Interviewer: The target is a bacterial methylmalonyl-CoA mutase sequence: MNSKKKIKVLIAKVGLDGHDRGARVISQMLRDKGMEVVYTGTLQTPHTVVKTAEEEDVDVIGLSFLAGGHITHTKSIIDLLNEKKLDDILIILGGVIPKQDIPILKELGVSEVFRADSGIESIVKHIHDYT

The starting antibody Fv, numbered sequentially along each chain, is: VH: DVQLQESGPSLVKPSQTLSLTCSVTGDPSLVEFLSWIRKFPGNRLEYMGYVIPDDQTSYNPSLKSRISITRDTSKNQYYLDLNSVTTEDTATYYCANLELSYWGQGTLVTVSA VL: DIVLTQSPATLSVTPGNSVSLSCRASQSVYDRLHWYQQKSHESPRLLIKYANELQSGIPSRFSGSGSGTDFTLSINSVETEDFGMYFCQQIKRMPKTFGGGTKLEIK

The predicted pose of the binder on its target:
Amino acid sequence: MNSKKKIKVLIAKVGLDGHDRGARVISQMLRDKGMEVVYTGTLQTPHTVVKTAEEEDVDVIGLSFLAGGHITHTKSIIDLLNEKKLDDILIILGGVIPKQDIPILKELGVSEVFRADSGIESIVKHIHDYT
Amino acid sequence: DVQLQESGPSLVKPSQTLSLTCSVTGDPSLVEFLSWIRKFPGNRLEYMGYVIPDDQTSYNPSLKSRISITRDTSKNQYYLDLNSVTTEDTATYYCANLELSYWGQGTLVTVSA
Amino acid sequence: DIVLTQSPATLSVTPGNSVSLSCRASQSVYDRLHWYQQKSHESPRLLIKYANELQSGIPSRFSGSGSGTDFTLSINSVETEDFGMYFCQQIKRMPKTFGGGTKLEIK
């Protein structure tokens, strides 16, 4: 293997949603594809996500939402990243995201939204193409 | 359907605060997120900033602490305040939704002694 | 700030001919590039999102291409209603920035 760099991905669930099966599955699938994954668990805040992203020196933040809050929490995370000059970190979202919210999220700075029917290969390809 | 309309003074003196209102009529769900943009003489466009729910804002750093974007949801109105204006702030001011797919008609504001 | 350079500044064309307008970014914006038209005394009109996504109600003679730093707006068979200013905009990084515009005028 000639590659010396592993892509490091932070997976987080922000807000009051305690269900994490999908996030854990995605985390393991990304590890199986050769990525280093830090999964923070549930009930994160924008501040804890950004603190962990900085401490772990991640390349990607993946945010998983099931029960709303995706617009406001994502905006808060992006603002904190900009304040810390970490605006080169790739932001992707997943979970249950209304289709009409996808353009809004992209205008806020999200690279891509992967809905529940997205395959792991599309997520991996996007990460490789944009990192 | 949604319609956006800017209103406010057409003439402001240097050092004063420029204050504009964007009134939203029709379906307010199409404009929950509102942007302000201005066009200078010579056709240069500048994105000024936006406001989203919970009154979170994002401002162009070139405007620093001079800009404030606020809203009154009970009136379906959004406000732009630009402090300490100079003649370089003479422009046509637009409000628009976040995706810039719905625009107001624009209002020319001249800053002159 | 990400600088967008549009060329040419002015493009004269006879109706019926095709044209291409260029937008170049100072750093990669991936596909986060939109195109707008603004006719005299009108508000800007969104034509294309994400480099190549034609918006509802925009004639099919308009198309966009490119990614990264080099983008093109194409108009096949220009009509008299197409004359005016054309702006590109990047939305990858705040502040969102616009190009300086290309004026499309009758030859």

Where do they meet?

Designer: VH faces target helices bearing I71, T72, K75, I104 and L108. VL reaches target K106, E107, Y130 and loop residues including D87, D88 and S111. All structures and outcomes here are model predictions, plausible but untested by experiment.

Interviewer: VL R32, in CDR-L1, hydrogen-bonds to the backbone of target V110 and S111, but sits near the like-charged K106. Is predicted binding tighter or looser after R32→A?

Designer: Far looser, and the model cannot settle on a pose. Those backbone bonds probably matter more than any repulsion from K106. The starting design remains the running best.

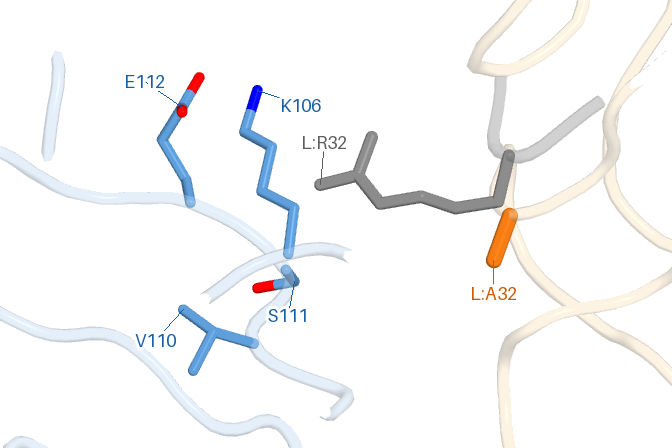
VL R32→A near target K106, V110, S111 and E112, with the old side chain gray, the new one orange and target residues blue. Throughout, dashed lines are the polar contacts of just the one model drawn; some don't hold up in repeat predictions, and the text doesn't count them.

Interviewer: VL K92, in CDR-L3, has no consistent contact with the target. Any binding benefit from K92→R?

Designer: Yes, a predicted benefit, and this mutant becomes the running best. Arginine makes no consistent contact either, so the interface doesn't explain the gain.

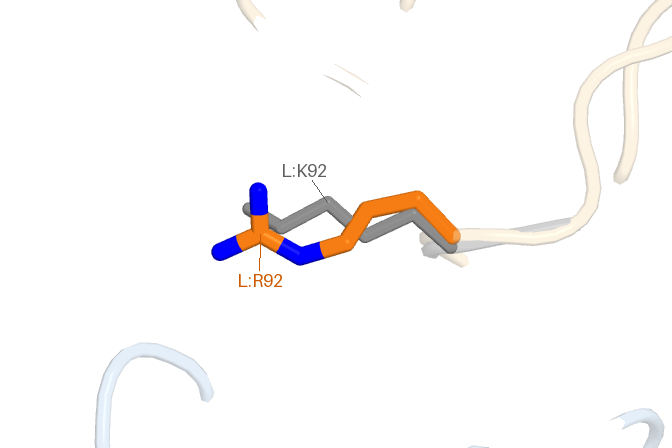
VL K92→R, with no target residue near enough to show.

Interviewer: VH Q56, in CDR-H2, rests against target K75 and hydrogen-bonds to S76. Is it correct to say that Q56→Y outperforms the running best?

Designer: No, it is predicted to underperform badly, with no reliable pose. A rigid ring may not fit where the slimmer, flexible glutamine reaches S76.

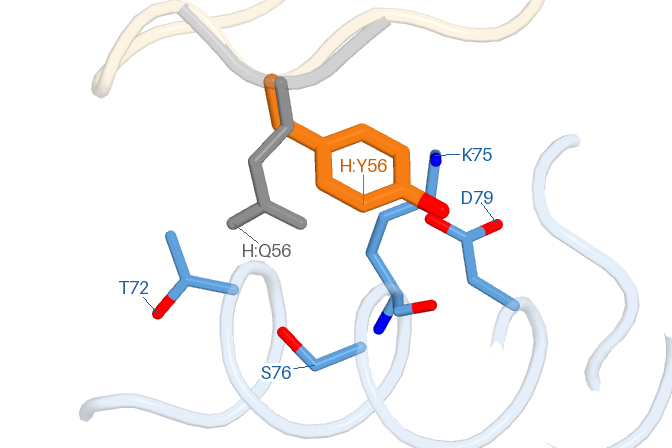
VH Q56→Y overlaid on the earlier design's pose, beside target T72, K75, S76 and D79.

Interviewer: In the running best, VL R32 lies against target K106 and bonds to the S111 backbone. What's the effect of R32→G?

Designer: Negative, and strongly so in the prediction, which gives no dependable pose. Like alanine, glycine has no side chain able to reach that backbone, suggesting that arginine's length and hydrogen-bond donors matter.

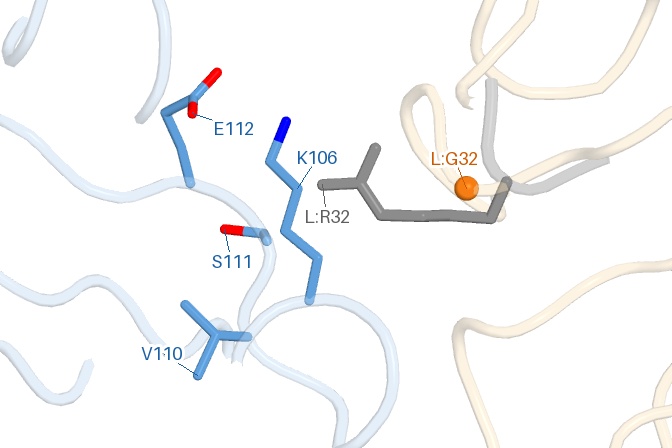
VL R32→G near target K106, V110, S111 and E112.

Interviewer: VL R93, in CDR-L3, forms salt bridges with target D87 and D88. In deciding what to keep, should we expect R93→I to bind worse than the running best?

Designer: Yes, far worse by prediction, and its placement becomes uncertain. Isoleucine offers the two aspartates no positive charge, which likely removes an anchor.

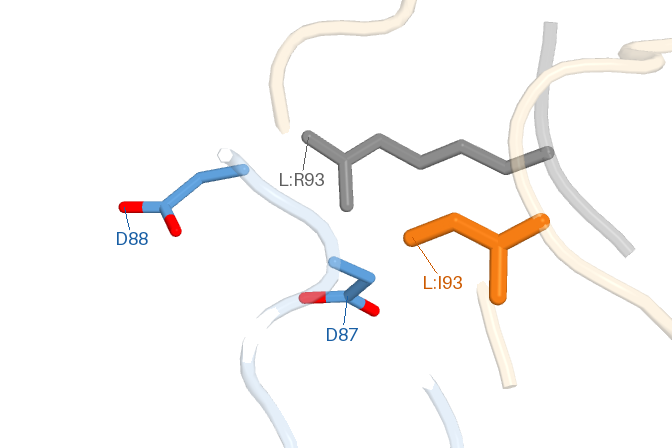
VL R93→I beside target D87 and D88.

Interviewer: VH P53, in CDR-H2, only grazes target T72. Tighter or looser after P53→E?

Designer: Tighter, the model says, so this is the new running best. Glutamate lies against target I71 and T72 and hydrogen-bonds to both the side chain and backbone of T72, which plausibly explains the gain. Elsewhere, VH D54 also bonds to T72 and VH I52 meets L108, while VH E99 leaves I104 and VH E32 comes near the like-charged D101.

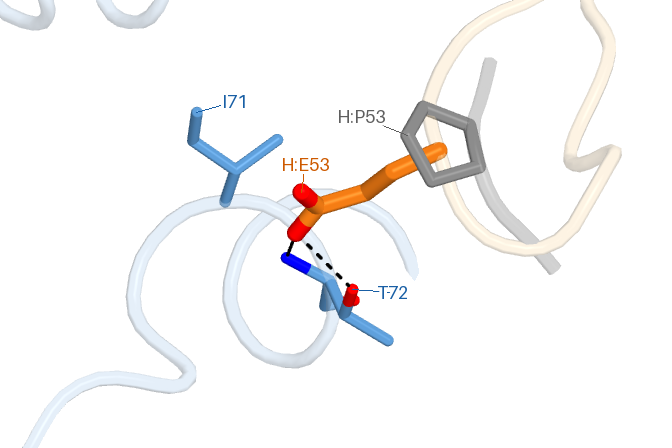
VH P53→E beside target I71 and T72.

Interviewer: Back at VL R93 and its salt bridges to target D87 and D88, any benefit from R93→K?

Designer: No predicted benefit, no harm. Lysine keeps both bridges and also leans on D87. Taken with the isoleucine mutant, this suggests that positive charge is what counts. The running best keeps arginine.

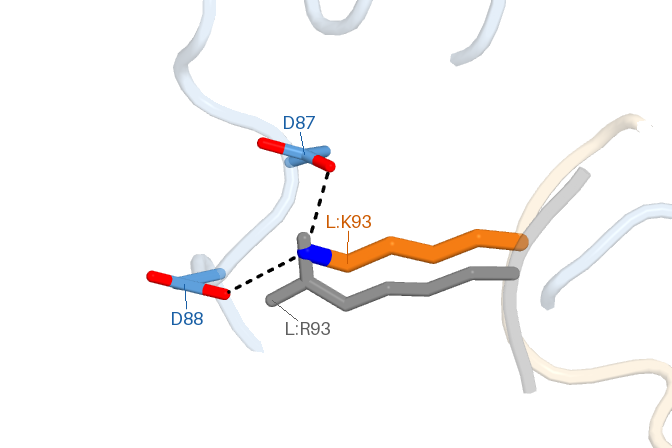
VL R93→K beside target D87 and D88.

Interviewer: VH E53 touches target I71 and hydrogen-bonds to T72. Would E53→D outperform the running best?

Designer: No, it is expected to underperform. Aspartate still touches T72 but loses the hydrogen bonds and the I71 contact. VH D54 loses its T72 bond too, though VH Q56 gains one to that backbone. With the same charge on a side chain one carbon shorter, reach seems to be the problem.

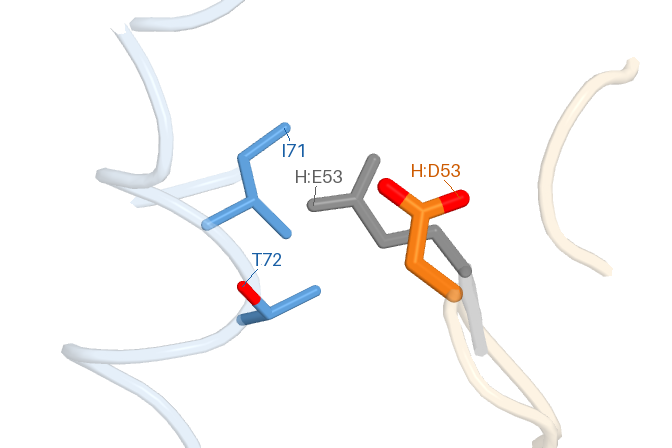
VH E53→D beside target I71 and T72.

Interviewer: VH E32, in CDR-H1, sits close to another acid, target D101. What does E32→R do to binding?

Designer: Helps, according to the model. Arginine forms a salt bridge with D101 and lies against target I104, so a likely repulsion becomes an attraction. This mutant takes over as the running best.

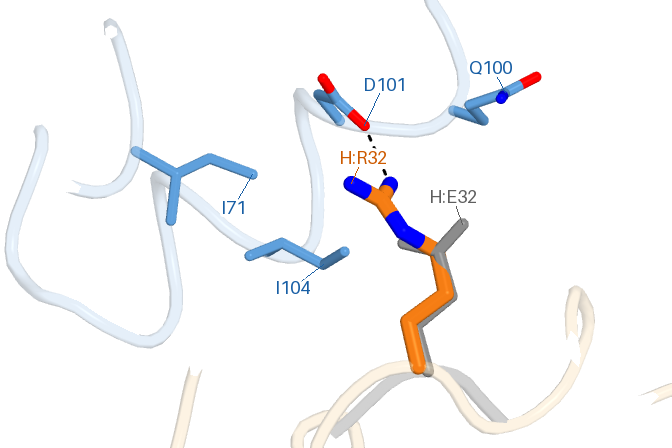
VH E32→R near target I71, Q100, D101 and I104.

Interviewer: VH L98, in CDR-H3, nestles against target I104 and E107. Should L98→W bind worse than the running best?

Designer: Yes, much worse in the prediction. Tryptophan keeps both contacts and adds target P103, and VL gains some contacts. But VH I52 loses L108, and VH E53 loses I71 and its bond to the T72 backbone. The large ring may push CDR-H2 out of place.

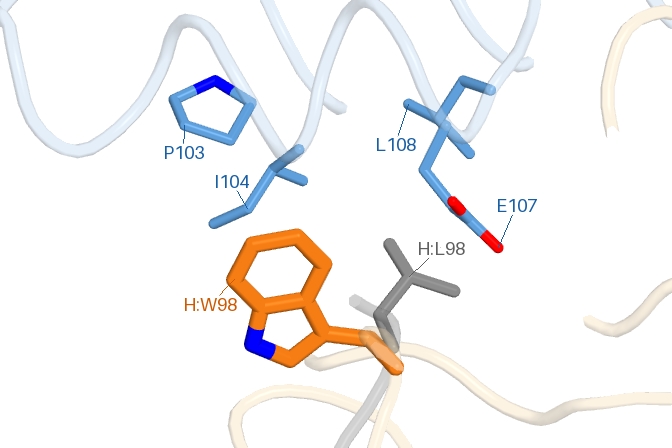
VH L98→W among target P103, I104, E107 and L108.

Interviewer: VL Y30, in CDR-L1, rests on target Y130 and hydrogen-bonds to its backbone. Tighter or looser after Y30→N?

Designer: Neither, really, as modelled. Asparagine still touches Y130 without the hydrogen bond, while VL R32 picks up a bond to the target V110 backbone. Either the lost bond matters little or the new one offsets it. Tyrosine stays.

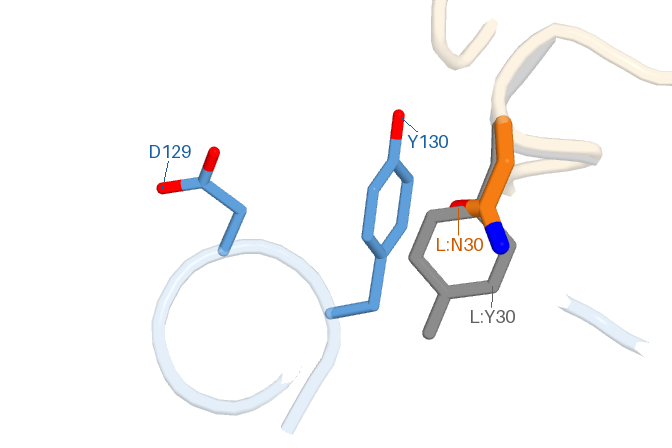
VL Y30→N beside target D129 and Y130.

Interviewer: VH F33, in CDR-H1, covers target I71 and I104. Is there anything to gain from F33→Y?

Designer: No gain and no loss are predicted. The ring covers the same isoleucines, and the added hydroxyl finds no target partner. VH E53 no longer presses against T72, nor VH E99 against P103, apparently at little cost. Phenylalanine stays.

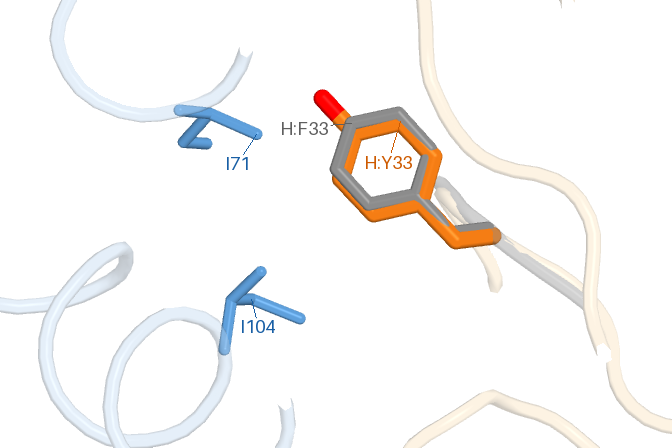
VH F33→Y against target I71 and I104.

Interviewer: VH Y50, in CDR-H2, lies across target K75 and L108. Is it fair to say that Y50→G outperforms the running best?

Designer: No, its predicted binding is weaker. Glycine makes no lasting contact. The VH E53 and E99 contacts slip as they do with F33→Y, which is neutral, so the likelier cause is losing the ring over leucine and lysine's nonpolar stem.

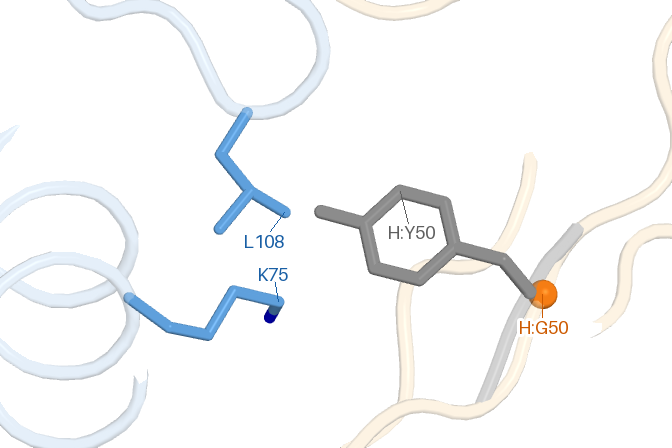
VH Y50→G near target K75 and L108.

Interviewer: VH S58, also in CDR-H2, just brushes target K75. The effect of S58→A?

Designer: Neutral, by prediction. Alanine brushes K75 just as lightly, so the hydroxyl seems to contribute little. The running best is unchanged.

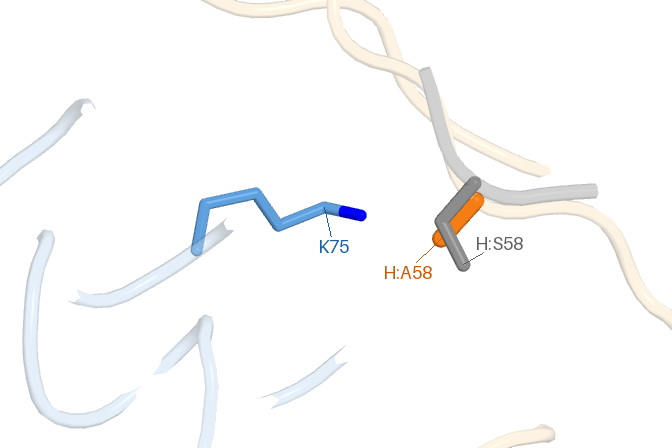
VH S58→A near target K75.

Interviewer: Returning to VH L98, against target I104 and E107, should we expect L98→Y to bind worse than the running best?

Designer: Yes, it is predicted to be far worse. Tyrosine adds target L108 and VL again gains contacts, but VH F33 loses I71, VH I52 loses L108, and VH E53 stops pressing against T72. As with tryptophan, a bulkier residue appears to gain contacts at its neighbors' expense.

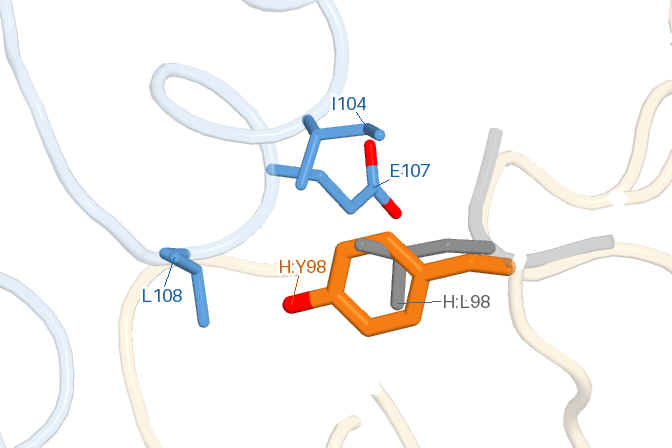
VH L98→Y among target I104, E107 and L108.

Interviewer: Which design comes out best overall?

Designer: The one carrying VL K92→R + VH P53→E + VH E32→R. It has a confidently modelled interface and is predicted to bind far better than the start: VH: DVQLQESGPSLVKPSQTLSLTCSVTGDPSLVRFLSWIRKFPGNRLEYMGYVIEDDQTSYNPSLKSRISITRDTSKNQYYLDLNSVTTEDTATYYCANLELSYWGQGTLVTVSA VL: DIVLTQSPATLSVTPGNSVSLSCRASQSVYDRLHWYQQKSHESPRLLIKYANELQSGIPSRFSGSGSGTDFTLSINSVETEDFGMYFCQQIRRMPKTFGGGTKLEIK

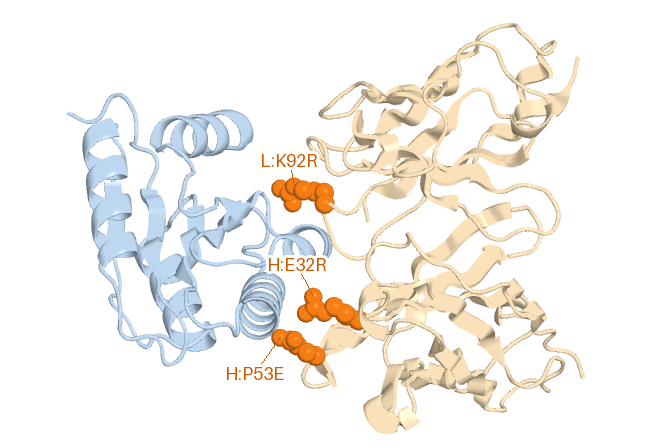
The final complex, with the target pale blue, the binder pale orange and side chains that differ from the start as orange spheres.

Interviewer: So what does this target want from a binder?

Designer: The predictions favor positive charges facing its acids: arginine at VH 32 for D101, and arginine or lysine at VL 93 for D87 and D88. They favor polar side chains with enough reach: glutamate at VH 53 for T72, glutamine at VH 56 for S76, and arginine at VL 32 for the S111 backbone. Target I71, I104 and L108 suit nonpolar cover from rings at VH 33 and 50 and leucine at VH 98.

VL H34, I91 and K96 surround target E107, though no mutant probes them. Arginine at VL 92 is favored for unclear reasons, while VL 30 and VH 58 tolerate the smaller residues tried. The predictions argue against large rings at VH 56 or 98, shortening VH 50, VH 53 or VL 32, and removing the charge at VL 93.